This nanobody covers a patch of aminoacyl-tRNA hydrolase where helices, neighbouring strands and a loop meet to form a surface that is partly acidic and partly greasy. The structures and the outcomes described here were all computed; nobody measured binding, so whether any of these designs binds is unknown.

Target, aminoacyl-tRNA hydrolase: MKTRMYCVVNQYIAGIHAGIQSAHAMTEVFLDYPQRRNKASNLLWDWADSDKTMIVLNGGYQSNLQDLCSKLSILSGTYPWAFFCEEHDALNGAMTAVAVVLPEYMYNPQYMEVTDLVYRPGQLVGPQIANQYRDELGNVIHNYTQTEKDLITMIKSFRLKGE

Starting nanobody: QVQLVESVGGLVQPGDSLRLSCAASGPGSQKATIAWFRQVPGKEREFVSHIDPVGNTEYADSVEGRFTISRDSAKRTVYLQMNTLAPEDTAAYYCAATLEVPLDYSNPRVFDSWGQGTLVTVSS

Predicted starting complex, target first:
């Protein structure tokens, strides 16, 4: 299964420092999942042994990074993740980056067909993530939780770092 | 597994302040919710306070306004600042950790890692 590491960086981190803070957060992920033991650690080491794809995003403010961590904590044991904070005398100990490895169904979700959408007055009618991710044979690969859908939506709301 | 080491406690007088620390180590320690509990011999462990990985806090009613929990994520250390200490604060203080996100952190059973405990005595 294809995988990516998403590194969501504080907006005040610029230039080469976005890469440095992403590397710090990635280091914290490997410190927390040092060997294959469960779903999360297997996903990390599958990424490390194959794809190594990294996507660096602008996470906005520290409060956005903290909200991202709260969602990832609820999903603990499923997706390997960590964050990095500088020391107190650097950036006042701010959280600078959050890293998570996601499988393809978490960054390339399937969307509901237009005919499957329920119209509701006053609601945004933009694309809705399908409840299930299916393979090309129609087999269910994954059933999303609401927290997973919220995580996908949040990650897709961030722009690439450097835009 | 998260490992926890409390600072040395102390003997203080009523009205004094004391600061405890809980150093966490091991995989996941930065991401753990850390709580303080206290226990008087012959009684059950009492919830004092907790702090989650992103800094959200909760306090028992008996300590709110007097105690402050804080976290230094880079040092993987949680602090309990105890102000305006009274004889009823005399107890063994324990830090505890969990990686779970339960509905209620006041129940000691939701914590799977515990420190050895440290004695705080407030003499009358």
């Amino acid at each position: 299964m294809k995988t990516r590491m998403y590194c969501v960086v504080n907006q005040y981190i610029a230039g080469i420092h976005a890469g440095i803070q992403s590397a710090h957060a990635m280091t914290e992920v490997f410190l927390d999942y040092p060997q294959r033991r469960n779903k999360a650690s297997n996903l990390l080491w599958d990424w490390a042994d194959s794809d190594k794809t990294m996507i660096v995003l602008n996470g906005g403010y520290q409060s956005n990074l903290q909200d991202l961590c709260s969602k990832l904590s609820i999903l603990s044991g499923t997706y390997p993740w960590a964050f990095f904070c500088e020391e107190h005398d650097a950036l006042n100990g701010a959280m600078t980056a959050v890293a998570v490895v996601l499988p393809e169904y978490m960054y390339n979700p399937q969307y509901m067909e237009v005919t499957d959408l329920v119209y509701r007055p006053g609601q945004l009618v933009g694309p809705q993530i399908a409840n299930q991710y299916r393979d090309e044979l129609g087999n269910v690969i994954h059933n999303y939780t609401q927290t997973e859908k919220d995580l996908i939506t949040m990650i897709k709301s961030f722009r690439l770092k450097g835009e | 597994q998260v490992q926890l080491v409390e600072s040395v406690g102390g003997l203080v007088q009523p009205g004094d302040s004391l600061r405890l620390s809980c150093a966490a180590s091991g995989p996941g320690s930065q991401k753990a919710t850390i709580a303080w509990f206290r226990q008087v011999p012959g009684k059950e462990r009492e919830f004092v306070s907790h702090i989650d990985p992103v800094g959200n806090t909760e306090y028992a009613d008996s300590v709110e306004g007097r105690f402050t929990i804080s976290r230094d994520s880079a040092k993987r250390t949680v602090y309990l600042q105890m102000n305006t200490l009274a004889p009823e604060d005399t107890a063994a203080y324990y830090c505890a950790a969990t990686l779970e996100v339960p509905l209620d952190y006041s129940n000691p059973r939701v914590f799977d890692s515990w420190g050895q405990g440290t004695l705080v005595t407030v003499s009358s």

Residues are numbered sequentially along each chain shown, not by an antibody scheme.

On the target, the helices supply E28, D32, Q66, C69, S70, S73 and I74, the strands supply W81, F83 and C85, and the loops add Y33, P34 and E86 to H88. In the starting model, CDR1 of the binder sat over D32. K31 made a salt bridge to D32, hydrogen-bonded to Y33 and to the backbone of W81, and lay against W81. Next to it, P27 touched D32 and P34, the backbone of G28 hydrogen-bonded to D32, and Q30 rested on F83. In CDR2, V54 met Q66 through both its side chain and its backbone. CDR3 contributed V101 against the target's S73. From the framework, S73 met C85, A74 met E87, and R76 formed a salt bridge with E28.

Mutant 1: G28N + Q30D + K31R + V54T

These swaps touched three neighbouring CDR1 positions and one in CDR2. In the reference, here the starting design, G28 bonded to D32 through its backbone, Q30 covered F83, K31 held D32, Y33 and W81, and V54 sat on Q66. The mutant was predicted to bind far worse, and the reference stayed unchanged. No reliable new contacts were modelled. K31R kept the positive charge, so charge loss at 31 cannot be the explanation; the four swaps cannot be separated.

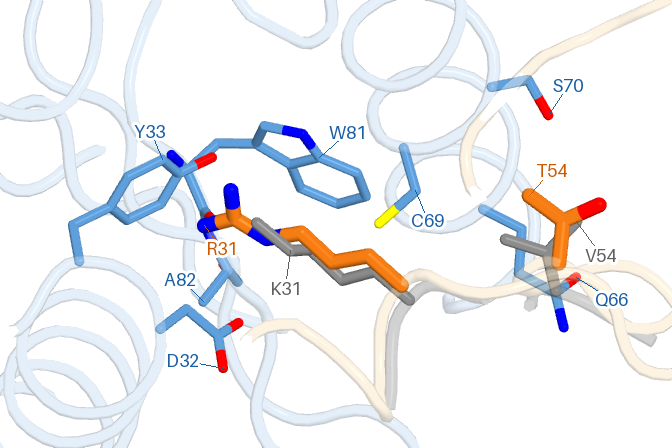
The K31R and V54T swaps laid onto the earlier design's pose, with the old side chains gray, the new ones orange and target residues including D32, Y33, Q66 and W81 blue. Here and below, any dashes link polar atoms that lie close in one sampled model; the discussion ignores those that don't recur across predictions.

Mutant 2: P27V

P27, near the start of CDR1, lay against D32 and P34 of the target. Replacing it with valine was predicted to be deleterious, by a plain margin, so P27 was kept. The model gave no dependable placement for V27. Both side chains are nonpolar, so the loss may reflect proline's stiffer backbone, though the contacts cannot confirm that.

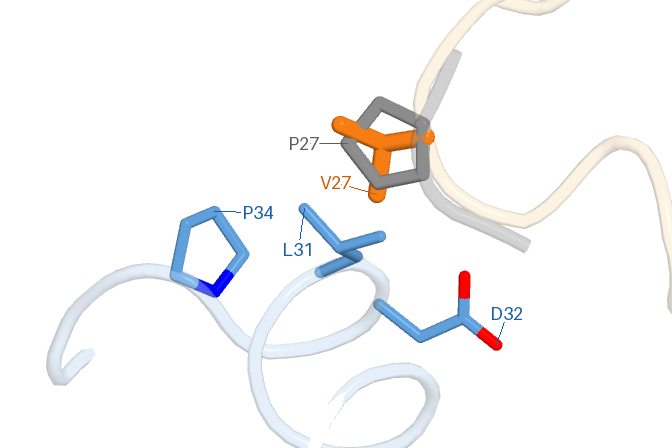
The P27V swap, with target residues L31, D32 and P34.

Mutant 3: P53I

P53 in CDR2 came only loosely near the target's S73 and F83. With isoleucine there, predicted affinity increased, and I53 was carried into the new reference. The new side chain lay against W81 and F83, and the binder's K31 also gained contact with F83, while the binder's S73 let go of C85. The likely reason is that a larger, flexible nonpolar side chain covered the two aromatic residues better than proline had.

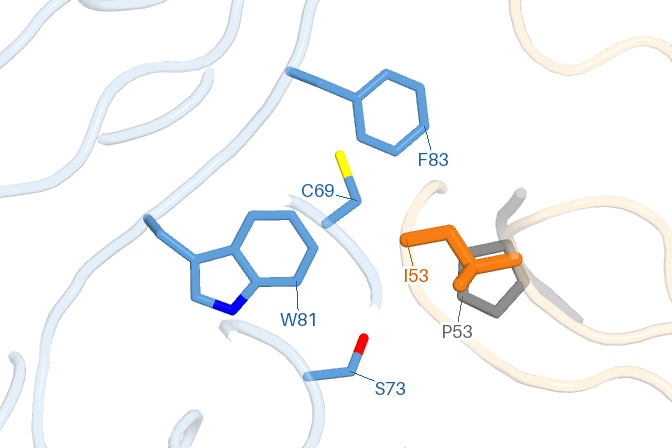
The P53I swap, with target residues C69, S73, W81 and F83.

Mutant 4: P27I + G28Y + K31S + I53K

Three swaps fell in CDR1 and one on the newly placed I53. Before them, P27 touched D32 and P34, G28 bonded to D32, K31 held D32, Y33, W81 and F83, and I53 covered W81 and F83. The mutant came out far behind in the prediction and was dropped. Its new contacts could not be modelled with confidence. Serine at 31 cannot form the salt bridge to D32, and lysine at 53 put a charge where a greasy side chain had been; either could have contributed, but the set does not say how much.

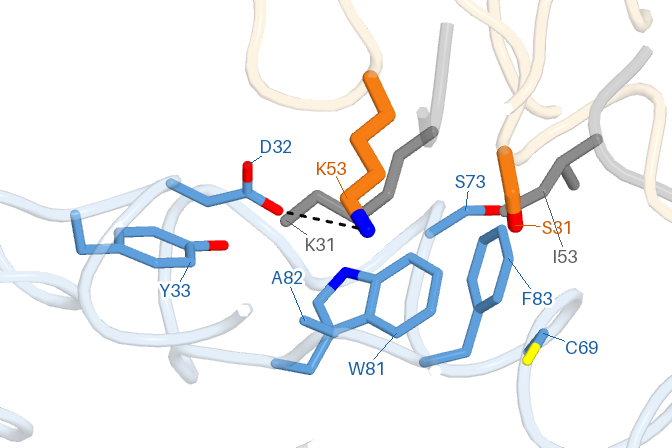
The K31S and I53K swaps, with target residues including D32, Y33, W81 and F83.

Mutant 5: I53W

This swap tested a large aromatic side chain at 53, where I53 lay on W81 and F83. It was predicted to bind worse, a plain step back, and I53 stayed. W53 reached C69, S70 and F83 but no longer covered W81. Around it, K31 lost F83 and V54 lost its packing on Q66, while the binder's S73 exchanged F83 for C85. The bulk of tryptophan probably disturbed neighbours that had fitted well around isoleucine.

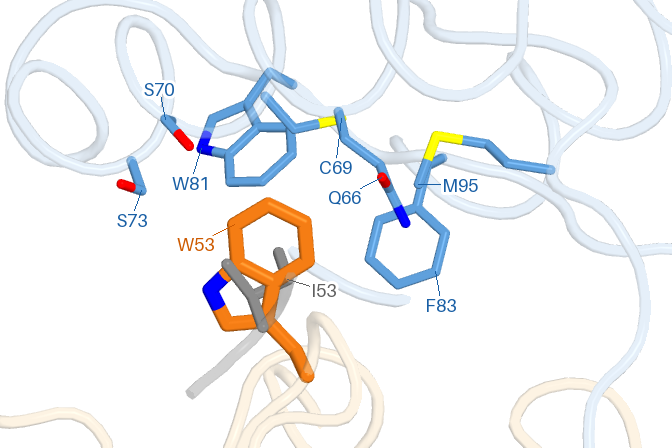
The I53W swap, with target residues including C69, S70, W81 and F83.

Mutant 6: S29A

S29 sits in CDR1 between G28 and Q30, yet it made no steady contact with the target. Swapping it for alanine was predicted to be neutral, and the reference kept S29. A29 made no steady contact either, which fits an outcome of about the same.

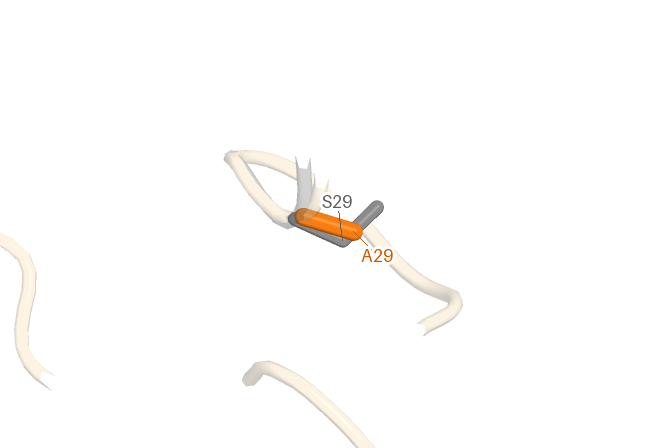
The S29A swap, with no target residue close enough to be drawn.

Mutant 7: P27T + G28R + K31N + V101I

CDR1 changed at three contact positions, and CDR3 at V101, which came only loosely near the target's S73 in this reference. P27 met D32 and P34, G28 bonded to D32, and K31 held D32, Y33, W81 and F83. The predicted effect was strongly negative, and none of the swaps was kept. No trustworthy contacts emerged for the new residues. Asparagine is neutral, so it could not replace K31's salt bridge; that is a plausible part of the loss, not an isolated cause.

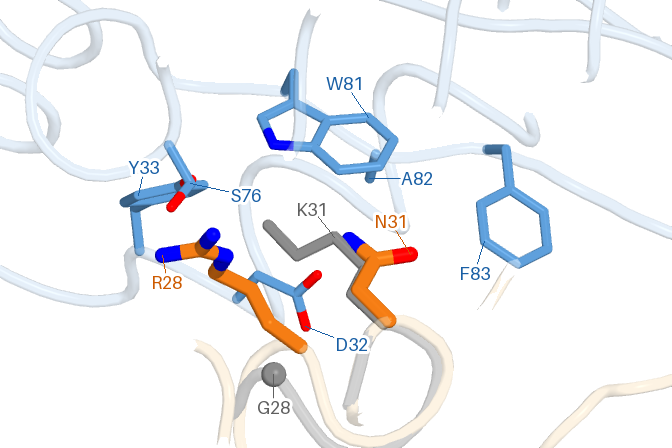
The K31N and G28R swaps laid onto the earlier design's pose, with target residues including D32, Y33, W81 and F83.

Mutant 8: G55L + T57S + P102L + N107D

Two swaps were in CDR2 and two in CDR3, all at positions without steady target contact. Together they were predicted to be beneficial, and all four entered the reference. None of the new residues gained a steady contact of its own. The one recorded gain was nearby, where V101 settled on I74 of the target. The swaps may have acted indirectly through the loops, but the contacts do not show which of them mattered.

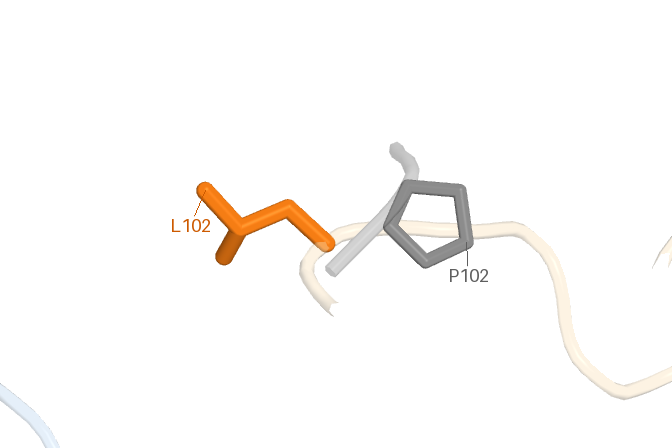
The P102L swap, with no target residue close enough to be drawn.

Mutant 9: G28V

G28 offered D32 only a backbone hydrogen bond. Giving it a valine side chain was predicted to be deleterious, a plain loss, so G28 remained. V28 kept the backbone bond and also lay against D32, and the side chain of Q30 gained a hydrogen bond to the backbone of F83. In exchange, P27 lost both D32 and P34, and K31 lost F83. The added side chain likely crowded this part of CDR1, costing more than its own contact returned.

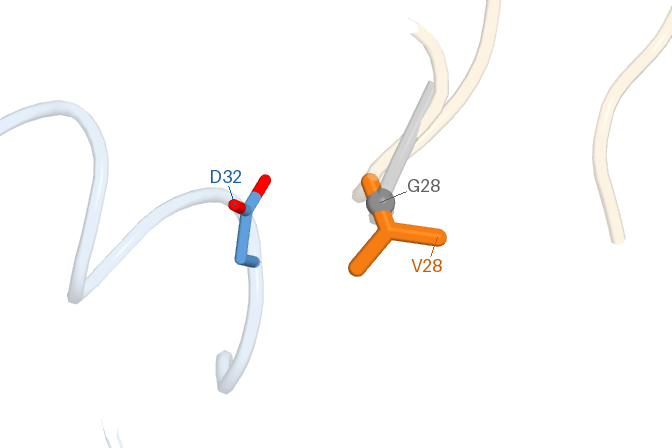
The G28V swap, with target residue D32.

Mutant 10: P27L + G28R + I53S + V54A

Here two CDR1 and two CDR2 contacts changed at once. P27 met D32 and P34, G28 bonded to D32, I53 now lay on C69 and W81, and V54 packed on Q66. The mutant was predicted to bind far worse and was not carried forward. The binding pose shifted. L27 kept the old contacts of P27, but R28 lay on D32 without the backbone bond, S53 only loosely approached S73, W81 and F83, and A54 had a backbone bond to Q66 but no packing. V101 also lost I74. Smaller side chains at 53 and 54 probably left the greasy surface less well covered, though the four swaps remain entangled.

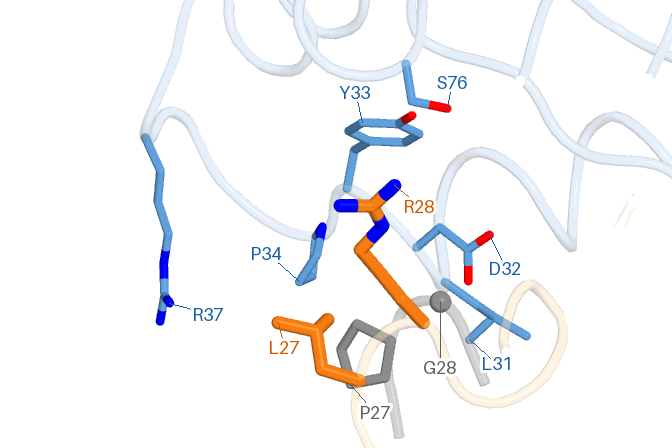
The P27L and G28R swaps, with target residues including D32, Y33, P34 and R37.

Mutant 11: Q30E

Q30 rested on F83. Glutamate is nearly the same size but carries a negative charge, and this single swap was predicted to be strongly deleterious. Q30 was retained. No confident contacts were available for E30. With size nearly constant, the added charge is the likeliest culprit, since it faced an aromatic residue in a region that also holds the acidic E28 and D32.

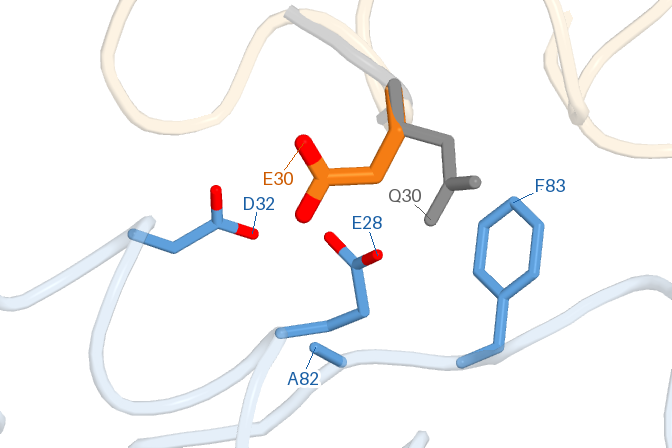
The Q30E swap laid onto the earlier design's pose, with target residues E28, D32, A82 and F83.

Mutant 12: V54H

V54 in CDR2 packed on Q66. Histidine in its place came out far behind in the prediction, and the reference kept valine. The model did not settle on contacts for H54. A larger, polar ring probably suited this spot less well than a compact nonpolar side chain.

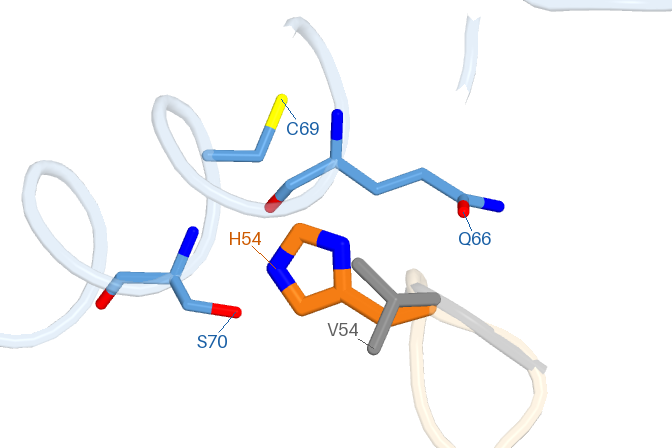
The V54H swap laid onto the earlier design's pose, with target residues Q66, C69 and S70.

Mutant 13: Q30Y + V54S

This pair changed the side chain on F83 and the one on Q66. Predicted affinity decreased sharply, leaving Q30 and V54 in place. Neither new residue could be placed reliably. Tyrosine is neutral, so charge does not explain this result; serine is smaller and more polar than valine, which may have weakened the CDR2 side, but the share of each swap is unknown.

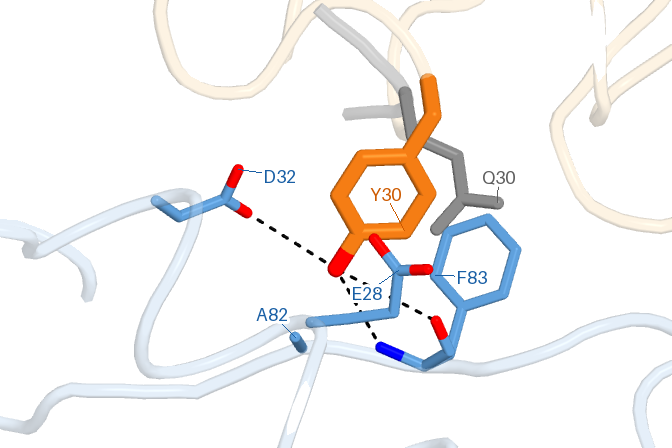
The Q30Y swap, with target residues E28, D32, A82 and F83.

Mutant 14: P27V + K31I

P27 touched D32 and P34, while K31 held D32, Y33, W81 and F83. The double mutant was predicted to be strongly deleterious, and both original residues stayed. No dependable contacts were modelled afterwards. P27V alone had been plainly worse on an earlier reference, so I31 may account for the deeper loss: isoleucine can cover greasy surface but cannot pair with the charge of D32 or hydrogen-bond through its side chain.

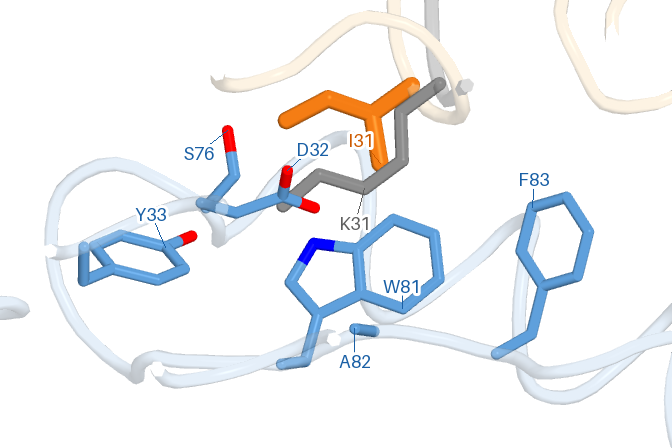
The K31I swap, with target residues including D32, Y33, W81 and F83.

Mutant 15: P27I + K31D

The same two positions changed again, this time with the charge at 31 reversed. The prediction put this mutant far behind, so the reference did not move. The new contacts were again uncertain. D31 would have placed a negative charge near the target's D32, turning attraction into likely repulsion, although P27I may have added to the loss.

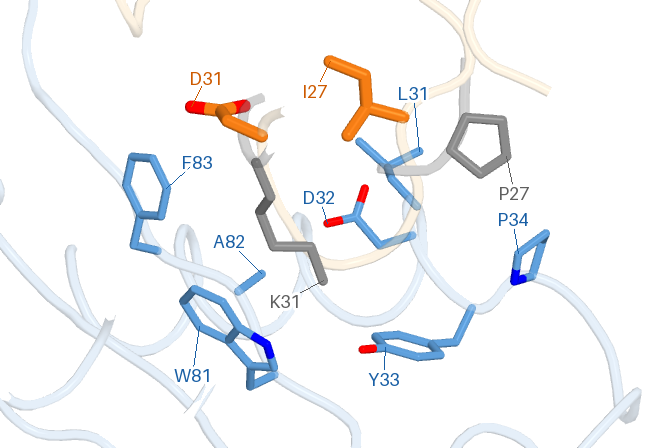
The K31D and P27I swaps laid onto the earlier design's pose, with target residues including D32, Y33, P34 and W81.

Mutant 16: S29A + I53L

S29 had no steady contact, and I53 lay on C69 and W81. This pair came out ahead in the prediction, and both A29 and L53 joined the reference. A29 still touched nothing steadily, while L53 lay on W81 and F83. Because S29A alone had been neutral on an earlier reference, the gain more likely came from leucine's fit against the two aromatic residues, though I53L was not tested by itself.

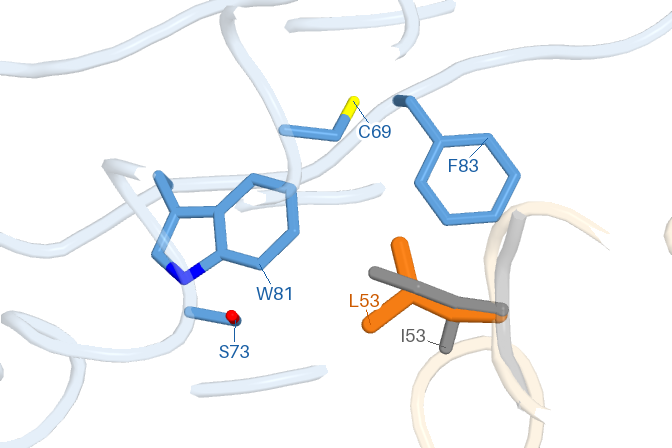
The I53L swap, with target residues C69, S73, W81 and F83.

Mutant 17: P27S + L53E + V54T + L102Y

Three contact positions changed along with L102, which only loosely approached I74. P27 met D32 and P34, L53 covered W81 and F83, and V54 packed on Q66. The mutant was predicted to bind far worse, and the reference was left as it was. The new side chains had no reliable placement. A charged glutamate was probably a poor match for W81 and F83, but the other swaps may have contributed too.

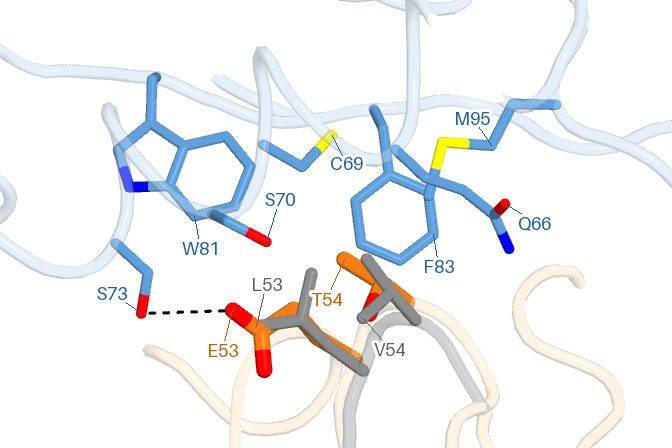
The L53E and V54T swaps, with target residues including Q66, C69, W81 and F83.

The overall best design was therefore the reference set by mutant 16, predicted to bind far better than the starting design. It carried S29A, P53L, G55L, T57S, P102L and N107D.

Final nanobody: QVQLVESVGGLVQPGDSLRLSCAASGPGAQKATIAWFRQVPGKEREFVSHIDLVLNSEYADSVEGRFTISRDSAKRTVYLQMNTLAPEDTAAYYCAATLEVLLDYSDPRVFDSWGQGTLVTVSS

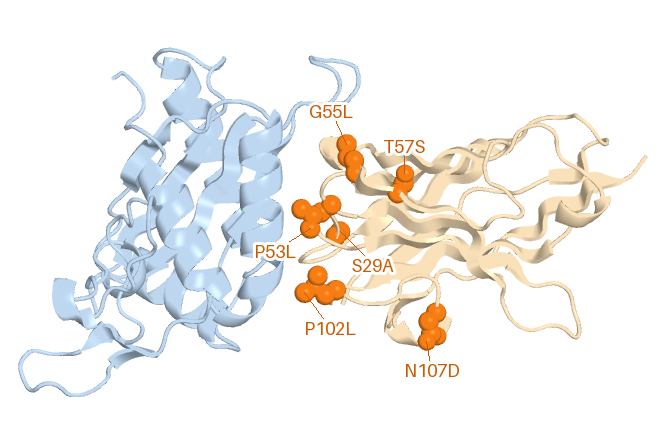
The whole final complex, with the target pale blue, the binder pale orange and the side chains that differ from the start shown as orange spheres.

What this target wants from a binder

The predictions favored a positive charge over D32, with nonpolar cover beside it on W81 and F83. K31 did the first job and also reached Y33 and W81. Every mutant that replaced it fell far behind, even the one with arginine, but always alongside other swaps. Keeping lysine is the safer choice, and an acidic residue there looks especially unsuitable.

Position 53 was the clearest place to improve. It favored a medium-sized, flexible nonpolar side chain: isoleucine improved on proline, and leucine probably improved on isoleucine. Tryptophan was worse, and the mutants with lysine, serine or glutamate there were far worse, though those three came in groups.

At 54, a compact nonpolar valine over Q66 was favored. Histidine alone was strongly unfavorable, and threonine, alanine and serine appeared only in losing groups. At 30, neutral glutamine suited F83. Glutamate was strongly unfavorable, while aspartate and tyrosine were never tested alone.

P27 and G28 are best left as they are: valine alone was worse at either, and no group that changed them did well. S29 tolerated alanine. The changes at 55, 57, 102 and 107 helped as a set, so they are best kept together until they are tested singly. V101 against S73 and I74, and the framework salt bridge from R76 to E28, are also worth preserving, although neither was tested alone.